# Designing a minibinder for nucleoside 2-deoxyribosyltransferase

The target is a bacterial nucleoside 2-deoxyribosyltransferase.

Target sequence: MNYVECPHTAETSPSLFLAGGITGCPNWQAIVVEQLQETPLTLFNPRREQFPIDDPTASTFQIRWEYDHLRKADAILFWFPCETLCPIVLYELGAWSMTSKPLFVGVHPHYQRRQDVQIQTALVRPDVAIAHSLEDLVSQVLHWLHSLPAIEND

Starting minibinder: GDDDEEAEELVADIYFAMGQLHGALRQLYKKADKDDDDKKELDKEAEKILRKILKLLEELKKVDKNGEVLDDVIFFMKYFFLQIAEQ

Here is the predicted structure of the unmutated complex.
């Protein structure tokens, strides 16, 4: 597993972008990273352990880094925690659900907009099954990874 | 209160719809030199989503007492336009 935290980058495949709640919620990204350690995946994590608060260009860089790595990643994992609404994550799901990119969508059972995410995703991407735990979401990623013929073992 | 909860629901609807508009517009760019019927259908879908966003923004104005939530949405629209401009 190749762990890539903003602002770093990598060109290795297969790759997975970790989209979802950051501010005001548990560090669920660390749980996913731990559960995927024994894989050939490259993981792009926009959640930085140390954000450079004294750099006035940091927010613009973060936005550009996320733009680039959402497009670069072979798949996107979404997690909606129950602690925050995550409006930007809803925007990202709306945009990427209109494409054919592999998506893994997880929603905490008590997320405020759980039904909306479930219903709207099913309308445009009936191939995407909504997971309700991080463990089930990681299981979807592992099944997808094992279905990749040319990439997994290289 | 109840107005704050309604504003959060409207913000969620707006952000989700803005994402869908971005995705639809991205598909239009991919199909720009292909089938005219496909482009017309995508144009109709994009216009429908935009009109939904405009209606949601009008509803947000009714419950956004200080204009602060609407201001946050407008600042996010700079992010949205940046995403489209870098197509």
């Amino acid at each position: 597993m190749n762990y890539v935290e903003c602002p770093h980058t990598a060109e290795t495949s297969p790759s997975l972008f970790l989209a979802g709640g950051i501010t005001g919620c548990p560090n669920w990204q660390a749980i996913v990273v731990e559960q995927l350690q024994e894989t050939p995946l490259t993981l792009f994590n926009p959640r930085r352990e140390q954000f450079p608060i004294d750099d006035p260009t940091a927010s613009t860089f973060q936005i550009r880094w996320e733009y680039d790595h959402l497009r670069k990643a072979d798949a996107i994992l979404f997690w909606f925690p129950c602690e925050t609404l995550c409006p930007i994550v809803l925007y990202e799901l709306g945009a990427w659900s209109m494409t054919s990119k592999p998506l893994f969508v997880g929603v905490h059972p008590h997320y405020q907009r759980r039904q909306d995410v479930q219903i709207q995703t099913a309308l445009v991407r009936p191939d995407v099954a909504i997971a309700h735990s991080l463990e089930d979401l990681v299981s979807q990623v592992l099944h997808w990874l094992h279905s990749l013929p040319a990439i997994e073992n290289d | 209160g109840d107005d704050d909860e309604e504003a959060e629901e409207l913000v969620a609807d707006i952000y989700f719809a803005m994402g869908q508009l971005h995705g639809a517009l991205r598909q239009l760019y991919k199909k720009a030199d292909k089938d005219d019927d496909d482009k017309k259908e995508l144009d109709k879908e994009a216009e429908k989503i935009l009109r939904k966003i405009l209606k949601l923004l009008e509803e947000l104005k009714k419950v956004d007492k200080n204009g602060e939530v609407l201001d946050d949405v407008i600042f996010f629209m700079k992010y949205f336009f940046l995403q489209i401009a870098e197509q």

All structures and binding effects here are computed predictions, and experiments might show something different.

## Trial 1: A12H/E45Y/Q87W

In the binder's first helix, Ala12 rests against target Leu85 and Arg113. Glu45, in its second helix, grazes target Met98, while its terminal Gln87 just reaches target Tyr67 and Arg71.

These replacements are predicted to weaken binding, so the starting design remains the current lead. The variant cannot be placed reliably on the target. Histidine may be too bulky for position 12, but either of the other new rings could share the blame.

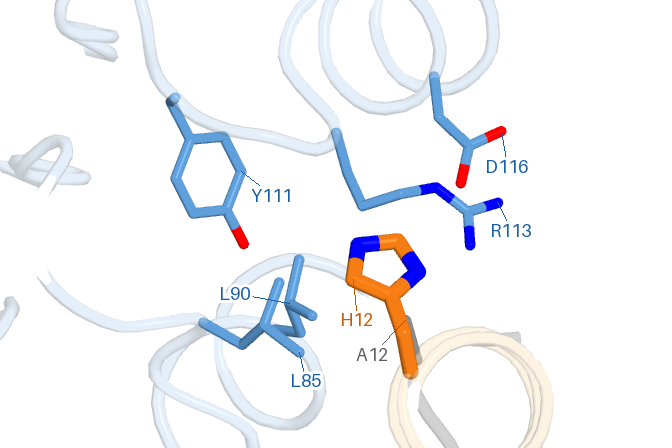
A12H near target Leu85, Leu90, Arg113 and Asp116, with the old side chain gray, the new one orange and target residues blue. In every panel, a dashed line is a polar contact in that particular model; some don't hold up in repeat predictions, and the text doesn't count them.

## Trial 2: A12S/Q83F/Q87Y

Binder Ala12, beside target Leu85 and Arg113, now becomes serine. Aromatic residues replace binder Gln83, which lies against target Tyr67 from the third helix, and the lightly touching Gln87.

The set is predicted to weaken binding. Ser12 keeps target Arg113 but loses Leu85. Both new rings meet target Tyr67, and Phe83 also reaches Ile63. Lost packing at position 12 is an incomplete explanation at best, and the added aromatic contacts do not rescue the design.

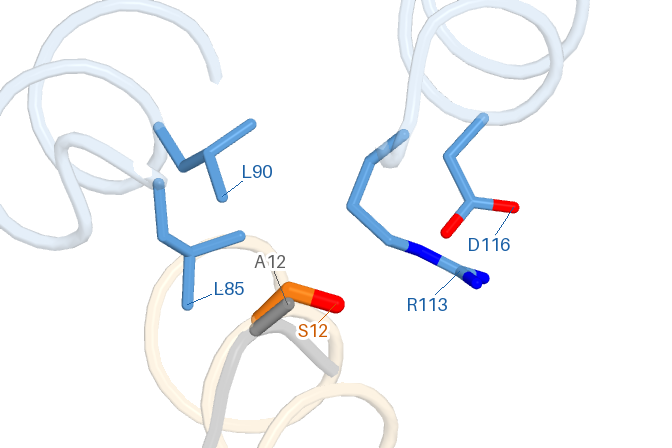
A12S with target Leu85, Leu90, Arg113 and Asp116.

## Trial 3: Y15N/Y79F/Q83E

Binder Tyr15 lies across target Pro87, Ile88 and Tyr91. On the binder's third helix, Tyr79 meets target Ile63 and Gln83 meets target Tyr67.

Predicted binding weakens greatly, and no dependable bound structure emerges. Asparagine probably cannot cover the nonpolar surface beneath the Tyr15 ring, although this trial does not separate the three replacements.

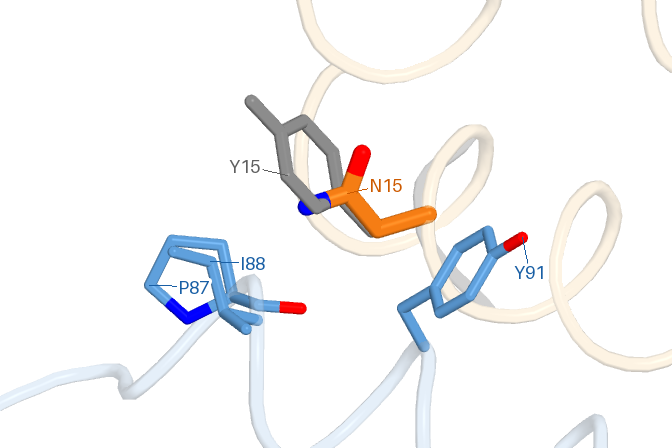
Y15N with target Pro87, Ile88 and Tyr91.

## Trial 4: D13Y/F16N/M18Y

Binder Phe16 nestles among target Leu90, Leu93, Gly94, Asp116, Val117 and Gln120. On the same binder helix, Asp13 forms a salt bridge with target Arg113, and Met18 touches target Tyr91.

This combination is predicted to weaken binding sharply, leaving the binder's position uncertain. A likely cause is that a small polar amide fills the largely hydrophobic Phe16 site poorly. Removing the salt bridge may add to the cost.

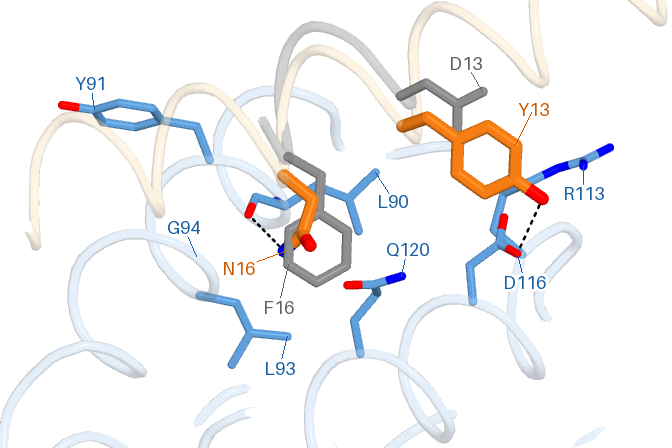
F16N and D13Y with target residues including Leu90, Leu93, Arg113 and Gln120.

## Trial 5: E8N/E9R/A12D

Binder Glu8 and Ala12 both touch target Leu85. Binder Glu9 hydrogen-bonds to target Gln112 and pairs with the charge of Arg113.

The prediction is much weaker binding, with no trustworthy arrangement of the complex. Aspartate at position 12 may pay for shedding water beside a leucine, and arginine at 9 removes a salt bridge. Neither effect is isolated.

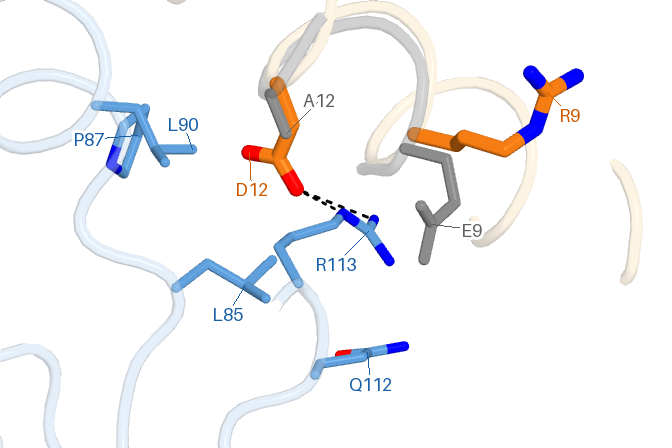
A12D and E9R with target Leu85, Pro87, Leu90, Gln112 and Arg113.

## Trial 6: G19M/A24S

Binder Gly19 comes close enough to target Ala95 for a hydrogen bond between their backbones. Binder Ala24 only brushes target Met98.

The pair is predicted to weaken binding severely, and the variant finds no convincing placement. Glycine lets helices approach very closely, so methionine probably has no room here.

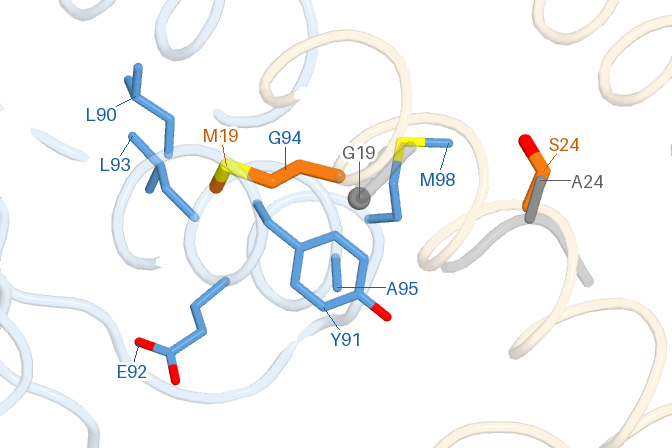
G19M and A24S overlaid on the current lead's pose, with target Leu90 through Ala95 and Met98.

## Trial 7: F16Y/G19L

Binder Phe16, next to target Leu90 and Leu93, gains a hydroxyl. Leucine replaces Gly19 opposite target Ala95.

Modelled binding again weakens greatly, with no reliable contacts to inspect. A second large side chain at position 19 supports the inference of crowding, though Tyr16 may also contribute.

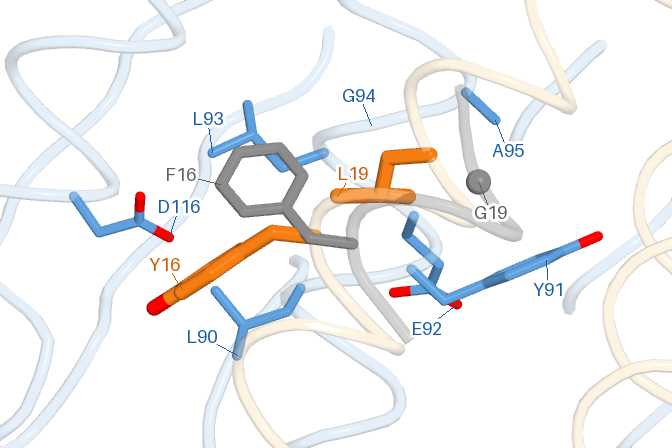
F16Y and G19L overlaid on the current lead's pose, with target Leu90 through Ala95 and Asp116.

## Trial 8: A12T/F75E

Threonine replaces binder Ala12 beside target Leu85 and Arg113. Glutamate replaces Phe75, a third-helix residue with no lasting target contact.

Together they are predicted to strengthen binding, and the variant becomes the current lead. Thr12 touches target Leu90, Arg113 and Asp116, while Glu75 stays out of the interface. Target Arg113 switches its salt bridge from binder Asp13 to Glu8, and Asp13 now hydrogen-bonds to target Gln120.

Threonine's methyl group may fill space that serine cannot, without histidine's bulk or aspartate's charge. An indirect contribution from F75E remains possible.

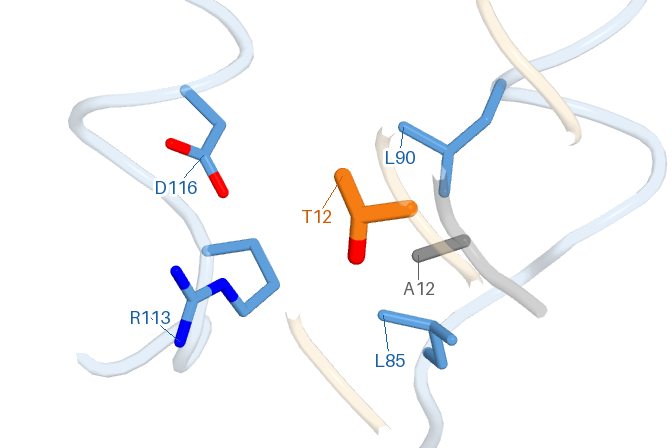
A12T with target Leu85, Leu90, Arg113 and Asp116.

## Trial 9: E9K/I74L/F80M

In the current lead, Glu9 lies against target Arg113 and Phe80 against target Tyr91. Binder Ile74 makes no consistent contact.

Predicted binding strengthens, and all three replacements are carried forward. Lys9 forms a salt bridge with target Asp116 despite sitting near the positive Arg113. Met80 keeps the contact with target Tyr91, and Leu74 remains uninvolved. The new ion pair may outweigh the repulsion, which suggests that positive charge at position 9 does not by itself explain trial 5.

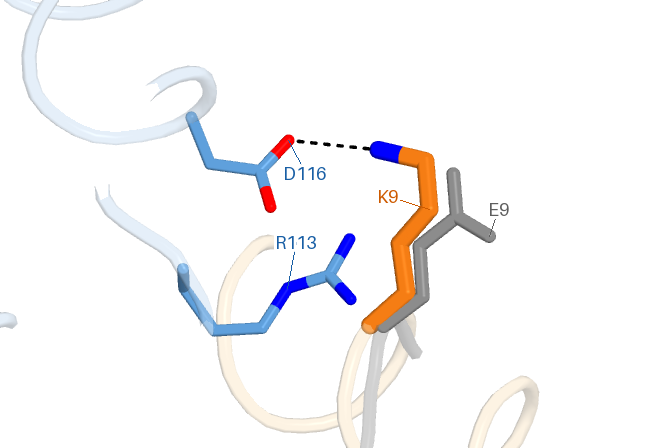
E9K with target Arg113 and Asp116.

## Trial 10: E5R/T12P/M18Q

Along the binder's first helix, Glu5 skims target Arg113, Thr12 meets target Leu90, Arg113 and Asp116, and Met18 rests on target Tyr91.

This set is predicted to weaken binding greatly. Arg5 holds no stable contact, Pro12 touches target Leu85 and Arg113, and Gln18 stays on target Tyr91. Proline lacks the backbone hydrogen that a helix needs, so it may distort this stretch. Consistent with that, binder Glu8 loses packing against target Leu85 and Arg113.

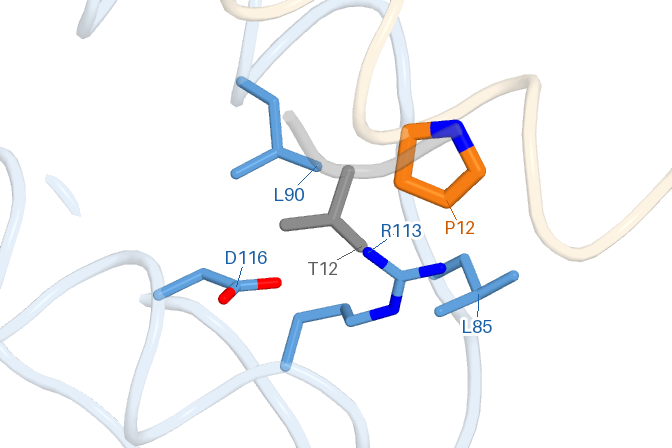
T12P with target Leu85, Leu90, Arg113 and Asp116.

## Trial 11: F16H/R26Q/E86I

Binder Phe16 contacts target Leu90, Leu93, Val117 and Gln120. Binder Arg26 hydrogen-bonds to target Tyr67, and Glu86 forms a salt bridge with target Arg64.

Binding is predicted to weaken drastically, and the bound geometry is unresolved. Like asparagine, histidine may be too polar for position 16, although giving up the Arg26 and Glu86 interactions could also matter.

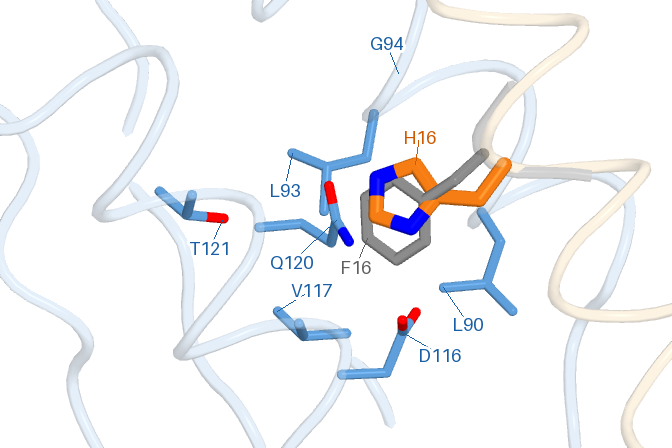
F16H with target residues including Leu90, Leu93, Val117 and Gln120.

## Trial 12: E8I/Q20L/Q27L

Binder Glu8 touches target Leu85 and Gln112 and forms a salt bridge with Arg113. Farther along the helix, Gln20 lies on target Gly94 and Met98, and Gln27 hydrogen-bonds to the backbone of that methionine.

The replacements are predicted to strengthen binding, making this the current lead. Ile8 keeps the same neighbors without the salt bridge, Leu20 extends to target Val124, and Leu27 only grazes target Met98. Leucine at 20 plausibly suits this nonpolar patch better than an amide, though the credit cannot be divided. The gain comes even as binder Lys9 loses its salt bridge and Phe16 trades target Leu90 and Val117 for Gly94.

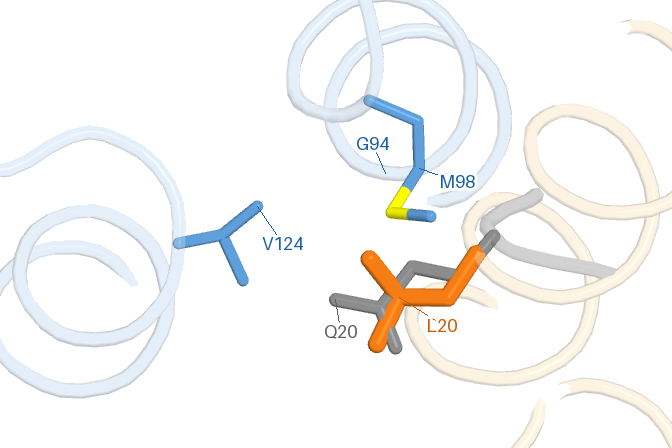
Q20L with target Gly94, Met98 and Val124.

## Trial 13: M18L/V69I

Binder Met18 leans on target Tyr91, whereas Val69, in the binder's third helix, has no persistent target contact.

Predicted binding is essentially unchanged, and the current lead stays. Leu18 makes only glancing contact with target Tyr91, and Ile69 remains outside the interface. Close packing from position 18 therefore seems dispensable.

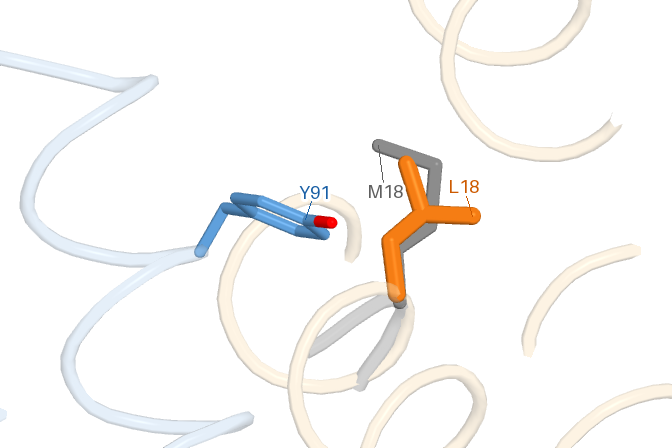
M18L with target Tyr91.

## Trial 14: I8E/H22S/R26K

Binder Ile8, against target Leu85, Gln112 and Arg113, reverts to glutamate. Binder His22 hydrogen-bonds to target Tyr91, and Arg26 sits near the similarly charged target Arg71.

These changes leave predicted binding about the same and are not kept. Binder Glu8 and Glu5 form salt bridges with target Arg113, and Lys9 regains its bridge to target Asp116. Ser22 preserves the hydrogen bond, and Lys26 still faces a like charge. The extra salt bridges bring no evident net benefit, perhaps because water competes for these charges.

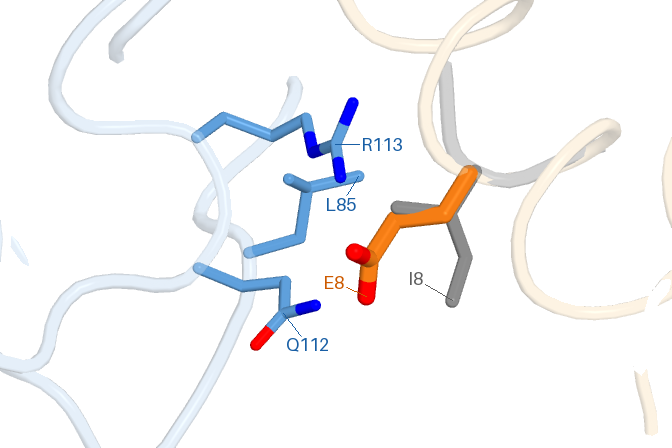
I8E with target Leu85, Gln112 and Arg113.

## Trial 15: F16Y/G23P/A24D

Binder Phe16 now rests on target Leu93, Gly94 and Gln120. Binder Gly23 and Ala24 lightly touch target Met98, with Gly23 also near target Ala95.

A large weakening of binding is predicted. Tyr16 keeps the same neighbors, so its contacts do not explain the result. Pro23 loses touch with the target, Asp24 brushes target Tyr67 and Arg71, and binder Leu25 moves against target Ala95 and Trp96. This rearrangement suggests that proline disturbs the helix, though the added hydroxyl or charge may also be costly.

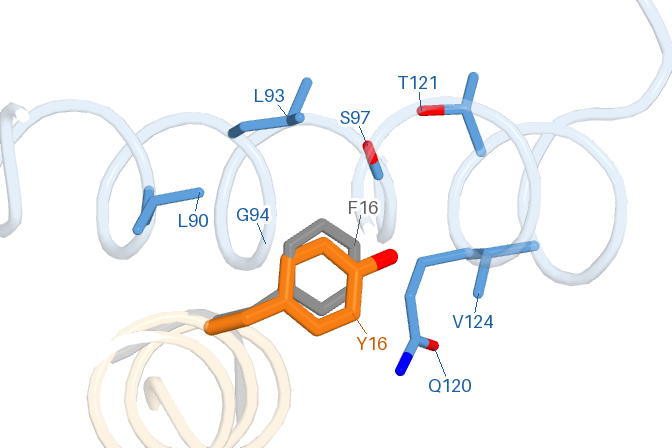
F16Y with target residues including Leu93, Gly94 and Gln120.

## What this target wants from a binder

The best design comes from trial 12 and is predicted to bind far more strongly than the start, with a confidently modelled interface. It carries E8I/E9K/A12T/Q20L/Q27L/I74L/F75E/F80M.

Final sequence: GDDDEEAIKLVTDIYFAMGLLHGALRLLYKKADKDDDDKKELDKEAEKILRKILKLLEELKKVDKNGEVLDDVLEFMKYMFLQIAEQ

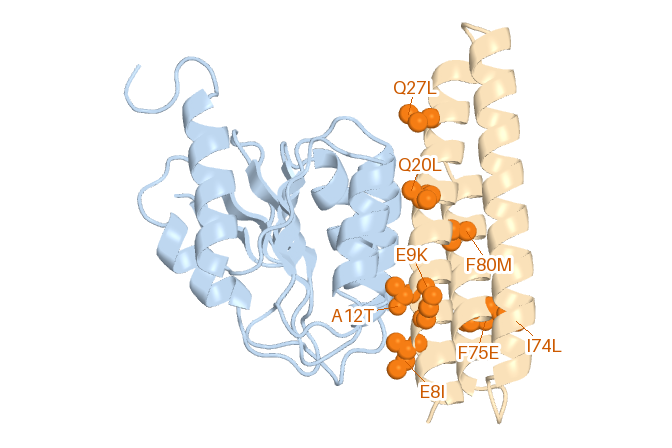
The final complex, with the target pale blue, the binder pale orange and side chains that differ from the start as orange spheres.

The predictions favor an interface carried mainly by the binder's first helix. Because every trial combines replacements, preferences at single positions are inferences. They point to a compact, uncharged threonine at 12, tyrosine at 15 over target Pro87 and Tyr91, phenylalanine at 16 against target Leu93, glycine at 19 beside target Ala95, and leucine at 20 toward target Met98 and Val124. From the third helix, Phe76 and Met80 help enclose target Tyr91, while Tyr79 covers target Ile63.

Other binder positions appear more tolerant: isoleucine or glutamate at 8, lysine in place of glutamate at 9, methionine or leucine at 18, and a hydrogen-bonding histidine or serine at 22. Extra salt bridges do not reliably help. The predictions favor avoiding proline in the first helix, bulk at 19, more polar residues at 15 and 16, and large or charged side chains at 12.